# Minibinder mutations against an integron gene cassette protein

The target was an integron gene cassette protein from Pseudomonadota.

Target sequence: MEAEDFYKETSIKITLGHLLLAWEVLSDKFSDLQSHDSLSEEERRAIWGLADLLENSLAENGVTEKPQAEWAALISKAKEYMKTVPVDFLE

Starting binder sequence: MSEIERRVLRATLTIEVGEGNYALTAGRIERLKRQIAIAEADGESTAEWRQKPRNKLANAKARLAELAEELVEWRKRRVIYERMLAEERAQ

The predicted pose of the binder on its target:
């Protein structure tokens, strides 16, 4: 693998409900990763970069700013959706 | 590929990544401004819910300034490398 190969852009397919819940986890539960020394600076950049990309994709798909109670309701619906994801993809 | 050609390629790829990151961060700043406005108008939002996007906005603005500075430096480097490549090819 040449160094230039790392710059190749890729695409993945993910459902909107999966995307939303994954972003919520990254933005909330792992917000303190920079305060923990378990990850290198490069690894933190990868995770924060991913979170930024997911946030932009949510906005492009109409998941945008809303009042706190409406956001909480949306996350609850996304959790119900995620019950349809096969368990064996989780481990 | 010569060393000079490799430096031009790397600089070009780095600039493209940086320009993409700049655009993503600028878009995130605008979304955070709207999120703050919605949270402040929401009479039932918590102080934590209102403060979180303000903190994120400050960090995003700092990151945007850093990206702008990095892009200026990489564009200067690319000009130098492109000149060196033209001189190499003229020989």
């Amino acid at each position: 693998m040449e160094a230039e190969d790392f710059y190749k852009e890729t695409s993945i397919k993910i459902t909107l409900g999966h995307l939303l819940l994954a972003w919520e986890v990254l933005s909330d539960k792992f917000s303190d990763l920079q305060s923990h020394d378990s990850l290198s600076e490069e690894e933190r950049r990868a995770i924060w970069g991913l979170a930024d990309l997911l946030e932009n994709s949510l906005a492009e798909n109409g998941v945008t700013e809303k009042p706190q109670a409406e956001w909480a309701a949306l996350i609850s619906k996304a959790k119900e959706y995620m019950k349809t994801v096969p368990v064996d993809f989780l481990e | 590929m010569s060393e000079i050609e490799r430096r031009v390629l790397r600089a070009t790829l780095t600039i493209e990544v940086g320009e993409g990151n700049y655009a993503l961060t600028a878009g995130r700043i605008e979304r955070l401004k709207r999120q703050i406005a919605i949270a402040e108008a929401d009479g039932e939002s918590t102080a934590e819910w209102r403060q979180k996007p303000r903190n994120k906005l400050a960090n995003a603005k700092a990151r945007l300034a850093e990206l702008a500075e990095e892009l200026v430096e990489w564009r200067k480097r690319r000009v130098i490398y492109e000149r060196m490549l033209a001189e190499e090819r003229a020989q």

All structures and outcomes here were computed, with binding judged by a predicted score and never measured at the bench.

## Asn21→Gln

Asn21→Gln, in the binder's first helix, left the score essentially unchanged. Neither asparagine nor the longer glutamine kept a steady contact with the target, and the starting design remained the running best.

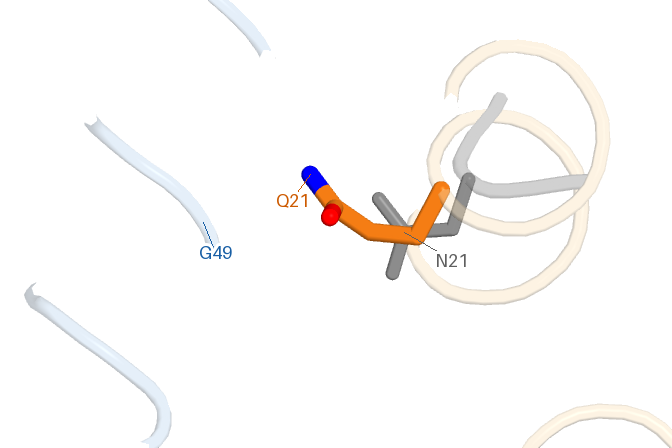
Asn21→Gln near target Gly49, with the old side chain in gray, the new one in orange and target residues in blue. These views use one predicted model apiece and draw its polar contacts as dashes; the text follows the consensus of the predictions, so the two can differ.

## Ile38→Thr, Glu44→Asp, Ser45→Val

The variant with Ile38→Thr, Glu44→Asp and Ser45→Val was far inferior by the score and was dropped. It could not be placed reliably on the target. Ile38, in the first helix, had rested against the target's Glu65, Lys66 and Pro67, while binder loop residues 44 and 45 only grazed target Gln68. Threonine offers less nonpolar surface than isoleucine, but any of the mutations could have been responsible.

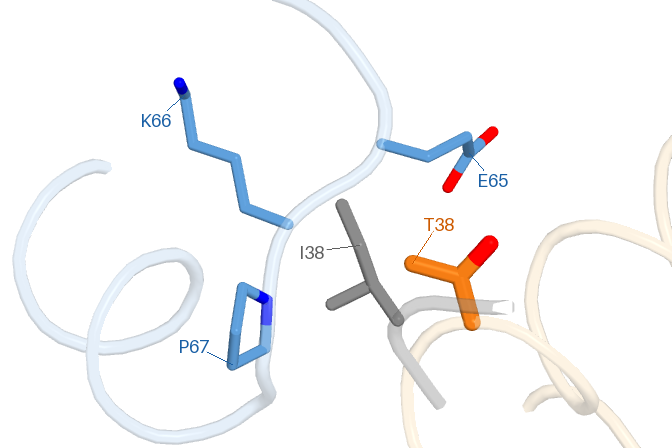
Ile38→Thr beside target Glu65, Lys66 and Pro67.

## Gly20→Arg

Gly20→Arg scored level with the running best and was not kept. Glycine had made no lasting contact from the first helix, whereas arginine formed a salt bridge with target Glu9. The added charge pair brought no evident benefit on its own.

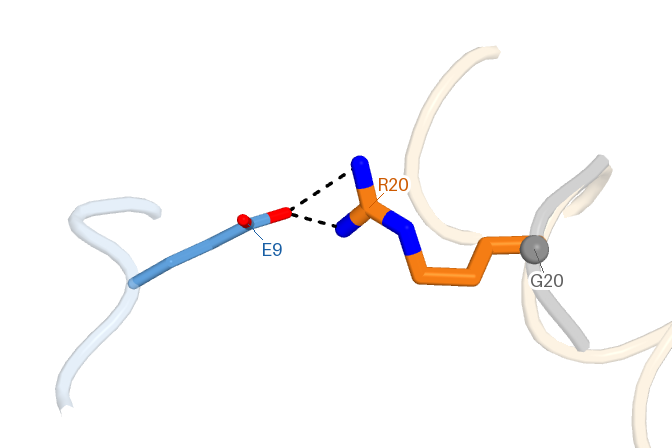
Gly20→Arg with target Glu9.

## Leu24→Ile, Ile38→Ala, Lys56→Arg

Combining Leu24→Ile, Ile38→Ala and Lys56→Arg gave a far inferior score, and the variant was discarded. No dependable pose emerged. In the first helix, Leu24 had leaned on target Leu53 and Asn56, while Lys56, in the second, had only brushed target Ser27. Reshaping residue 24 and shortening residue 38 may have weakened two packing sites at once.

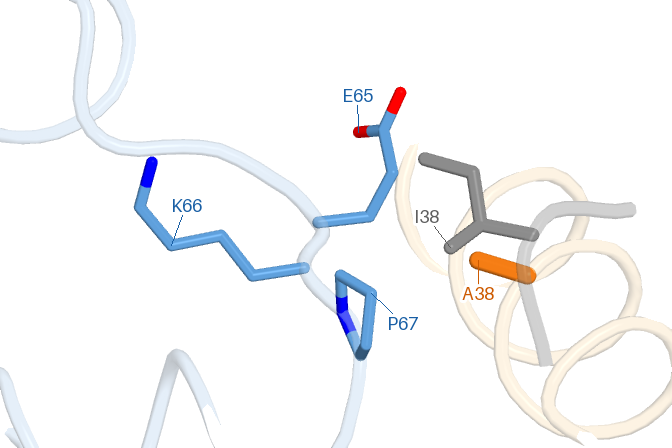
Ile38→Ala beside target Glu65, Lys66 and Pro67.

## Arg34→His, Glu44→Tyr, Lys56→Gly

Arg34→His, Glu44→Tyr and Lys56→Gly together made no real difference to the score, so the running best stood. His34, in the first helix, still lay against target Glu65, with a hydrogen bond replacing arginine's salt bridge. Tyr44 grazed target Gln68 as glutamate had, and Gly56 gave up the faint contact with target Ser27.

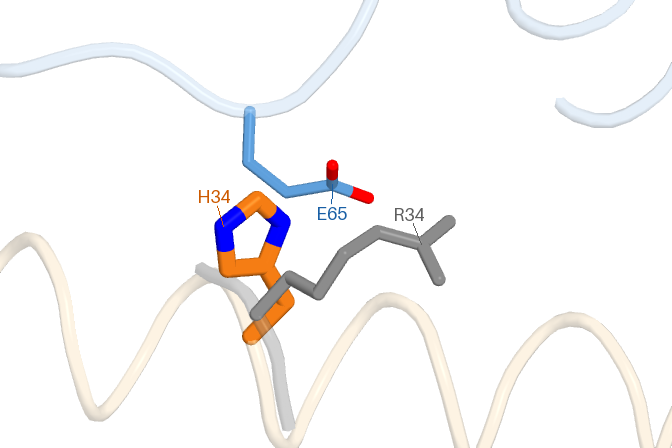
Arg34→His with target Glu65.

## Arg6→Ile, Ile38→Thr, Thr46→Ser

With Arg6→Ile, Ile38→Thr and Thr46→Ser, the binder was far inferior by the score. Its placement became uncertain, and it was set aside. Arg6, early in the first helix, had lightly touched target Glu4, and loop residue Thr46 had hydrogen-bonded through its backbone to target Gln68. Serine could in principle keep that bond, so reduced packing at position 38 was a plausible but unproven cause.

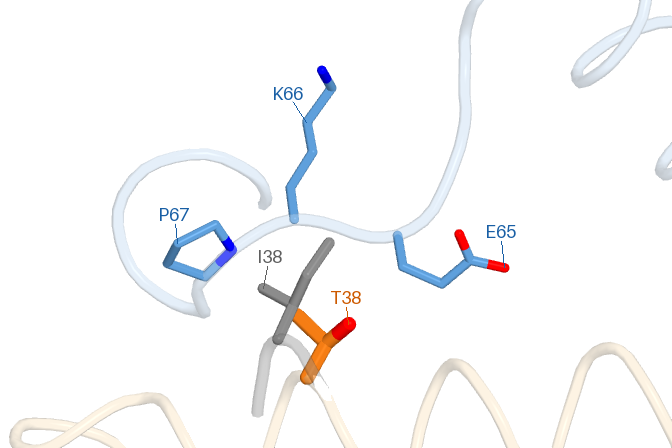
Ile38→Thr near target Glu65, Lys66 and Pro67.

## Leu13→Gly, Ile38→Ser, Thr46→Lys

Leu13→Gly, Ile38→Ser and Thr46→Lys also proved far inferior by the score and were rejected. The prediction gave no trustworthy complex. Leu13 had covered target Glu4 and Tyr7, and glycine both removes that side chain and tends to loosen a helix. With Ile38 and Thr46 also replaced, the variant may have disturbed both ends of the interface.

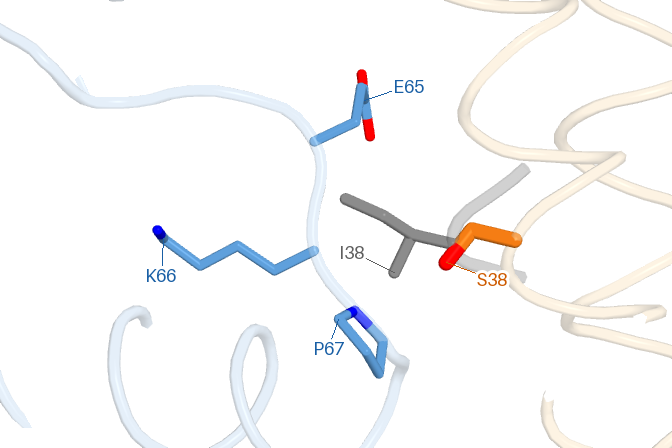
Ile38→Ser beside target Glu65, Lys66 and Pro67.

## Gly20→Arg, Arg28→His, Lys56→His

The variant carrying Gly20→Arg, Arg28→His and Lys56→His was superior by the score and became the running best. Arg20 again paired with target Glu9. In the first helix, His28 traded arginine's salt bridges with target Asp52 and Glu55 for a hydrogen bond to Asp52, while still resting on Glu55. Nearby, binder Thr25 gained its own hydrogen bond to Asp52. His56 settled against target Ser27 and hydrogen-bonded to its backbone.

Since Arg20 alone had been neutral, the gain probably involved one or both histidines, though this variant could not separate them.

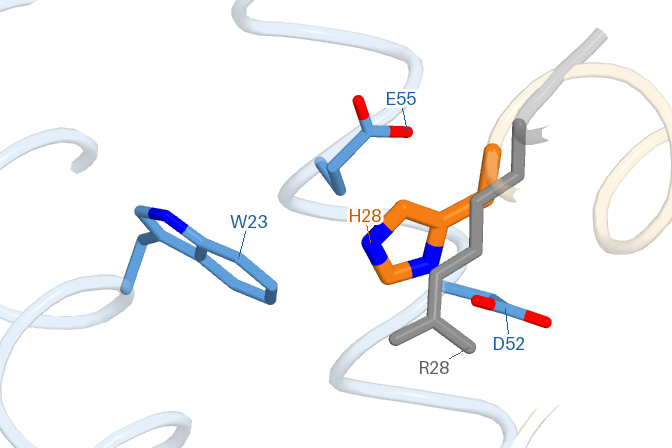
Arg28→His among target Trp23, Asp52 and Glu55.

## Glu44→Asp

Glu44→Asp by itself was far inferior by the score and was not adopted. The variant had no reliable pose, which the slight contact between Glu44 and target Gln68 did not explain. Tyrosine had been tolerated here, so aspartate may have favored a different loop shape. This mutation might also have contributed to the earlier loss with Ile38→Thr and Ser45→Val.

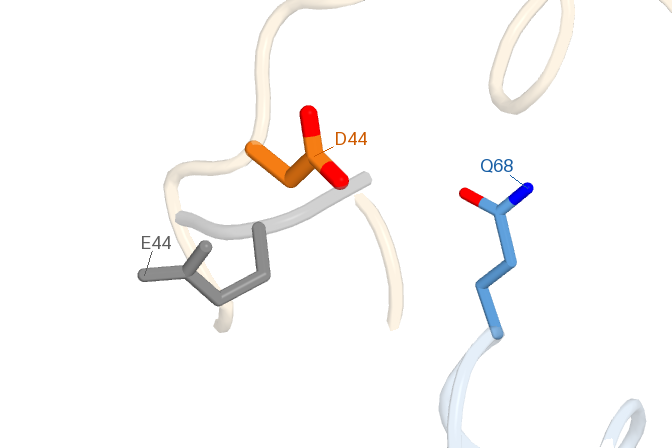
Glu44→Asp near target Gln68, with the variant laid over the earlier design's pose.

## Arg10→Met, Ile38→Arg, Trp49→Leu

A far inferior score followed Arg10→Met, Ile38→Arg and Trp49→Leu, and the running best stayed in place. The binding arrangement became uncertain. Methionine could not keep the salt bridge from first-helix Arg10 to target Glu4, and arginine put a charge where Ile38 had packed. In the second helix, leucine offered less surface than Trp49 had laid against target Gln68 and Trp71. Any of these could have mattered.

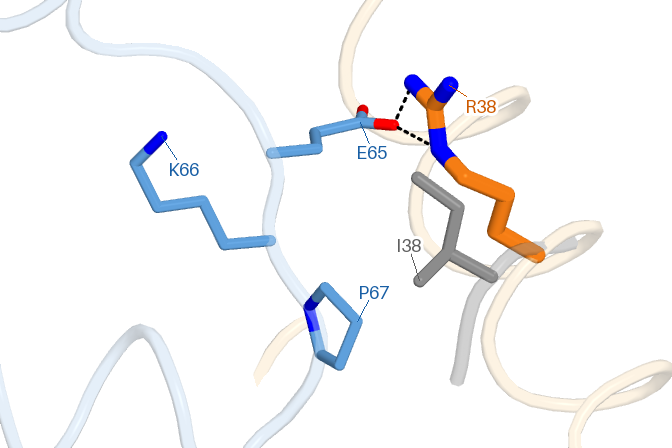
Ile38→Arg beside target Glu65, Lys66 and Pro67.

## Asp42→Pro

Asp42→Pro was far inferior by the score and went no further. Asp42, in the binder's loop, had hydrogen-bonded to the backbone of target Gln68, and with proline no convincing pose was found. Proline cannot make that bond, and its rigid ring may have distorted the loop.

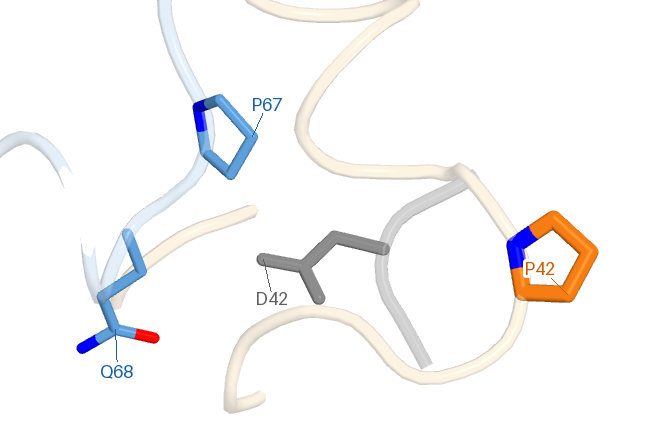
Asp42→Pro near target Pro67 and Gln68, with the variant laid over the earlier design's pose.

## Leu24→Tyr, Thr46→Asn

The score marked Leu24→Tyr with Thr46→Asn as far inferior, and neither was retained. The complex could not be modelled with confidence. Leu24 had fitted against target Leu53 and Asn56, with a backbone hydrogen bond to the latter. Tyrosine may have been too bulky there, or asparagine may have shifted the binder's loop away from target Gln68.

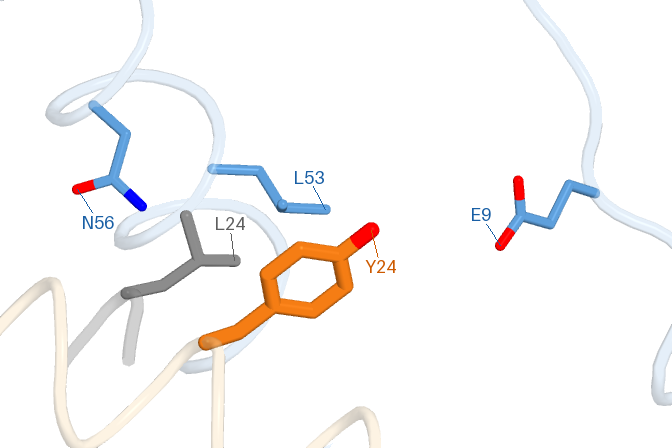
Leu24→Tyr near target Glu9, Leu53 and Asn56.

## Pro53→Phe

Pro53→Phe, superior by the score, became the new running best. The contacts did not explain this, since neither residue steadily touched the target. Removing a proline may have regularized the binder's second helix. Binder Asp42 lost its hydrogen bond to target Gln68 here, suggesting that Asp42→Pro had suffered more from backbone strain than from the missing bond.

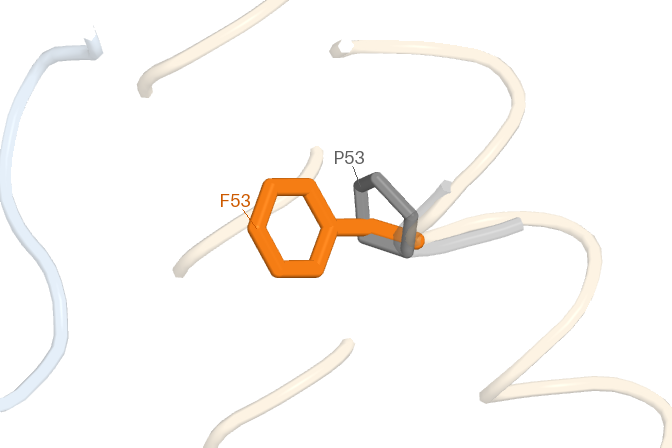
Pro53→Phe, with no target residue close enough to be drawn.

## Ala60→Met, Arg63→Asn

Ala60→Met and Arg63→Asn, both in the second helix, were about even with the running best and were not carried forward. Met60 just reached target Asp52, which alanine had not. Asn63 kept arginine's contact with target Trp48 but lost its salt bridge to Asp52. That bridge was apparently dispensable, unless methionine compensated.

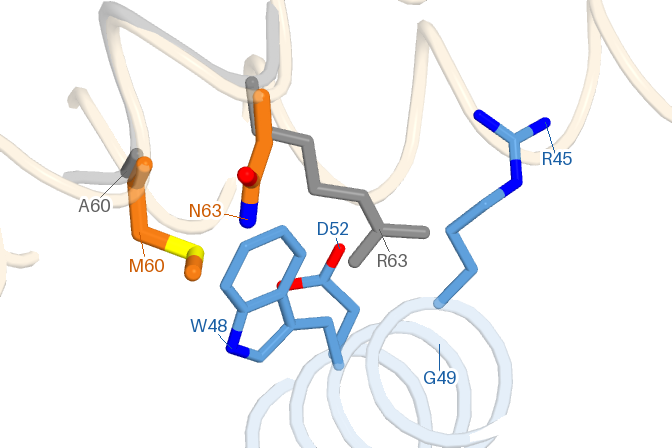
Arg63→Asn and Ala60→Met near target Arg45, Trp48, Gly49 and Asp52.

## Asn21→Gln, Glu66→Met

Asn21→Gln paired with Glu66→Met was superior by the score, and both entered the running best. Gln21 now hydrogen-bonded to target Asp52, unlike asparagine or the same glutamine in the starting design. Glu66, in the second helix, had sat near the like charge of target Glu41, whereas neutral methionine lightly touched Glu41 and Arg45. The new bond, the relief of repulsion or both could account for the gain.

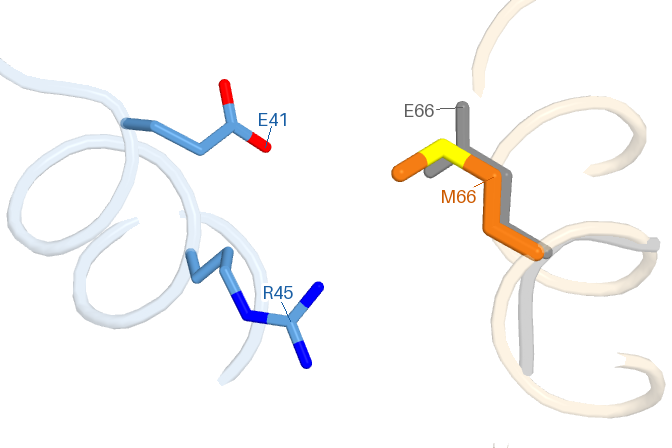
Glu66→Met near target Glu41 and Arg45.

## His28→Arg

His28→Arg, restoring the original residue, was inferior by the score, so histidine stayed. Arginine still rested on target Glu55 and replaced the hydrogen bond to target Asp52 with a salt bridge, but binder Gln21 lost its bond to Asp52. The more compact histidine seemed to let several partners share that carboxylate.

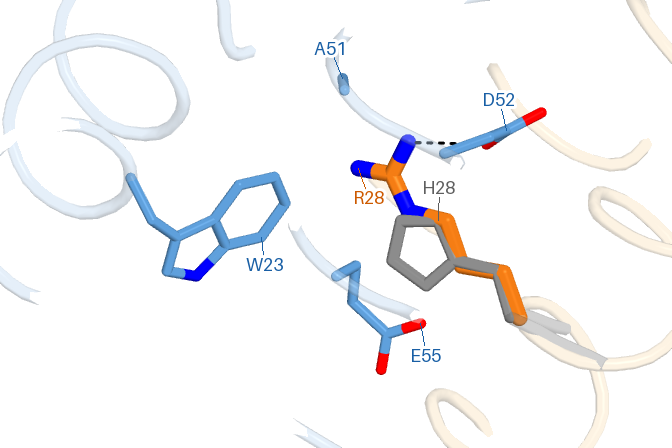
His28→Arg among target Trp23, Ala51, Asp52 and Glu55.

## The final design

The best design overall carried Gly20→Arg, Asn21→Gln, Arg28→His, Pro53→Phe, Lys56→His and Glu66→Met. It was far superior to the start by the score, with a confidently predicted interface.

Final binder sequence: MSEIERRVLRATLTIEVGERQYALTAGHIERLKRQIAIAEADGESTAEWRQKFRNHLANAKARLAMLAEELVEWRKRRVIYERMLAEERAQ

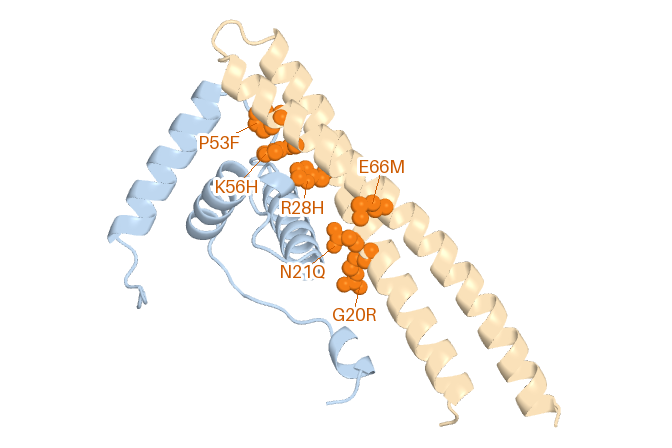
The final complex, with the target in pale blue, the binder in pale orange and side chains that differ from the start as orange spheres.

## What the predictions favored

The modelled interface relied mainly on the binder's first helix. Nonpolar Leu9, Leu13 and Val17 covered the target's Glu4 and Tyr7 patch, Leu24 met target Leu53 and Asn56, and Ile38 met target Glu65 and Pro67. Beyond that helix, binder Thr46 bonded to target Gln68, and the broad ring of Trp49 lay against target Gln68 and Trp71.

Around target Asp52, the predictions favored hydrogen-bonding side chains: Gln21, Thr25 and especially His28 over arginine. Binder arginines 6, 20, 31, 34 and 63 complemented the target's acidic residues, although individual salt bridges often mattered little. The favored design also had a neutral residue at 66, near target Glu41, and phenylalanine instead of proline at 53.

The clearest things to avoid were proline at 42 and aspartate at 44 in the binder's loop. Every variant that replaced Leu24, Ile38 or Thr46 also fared far worse. Those replacements always came with other mutations, so the predictions favored keeping these residues without showing that each was essential.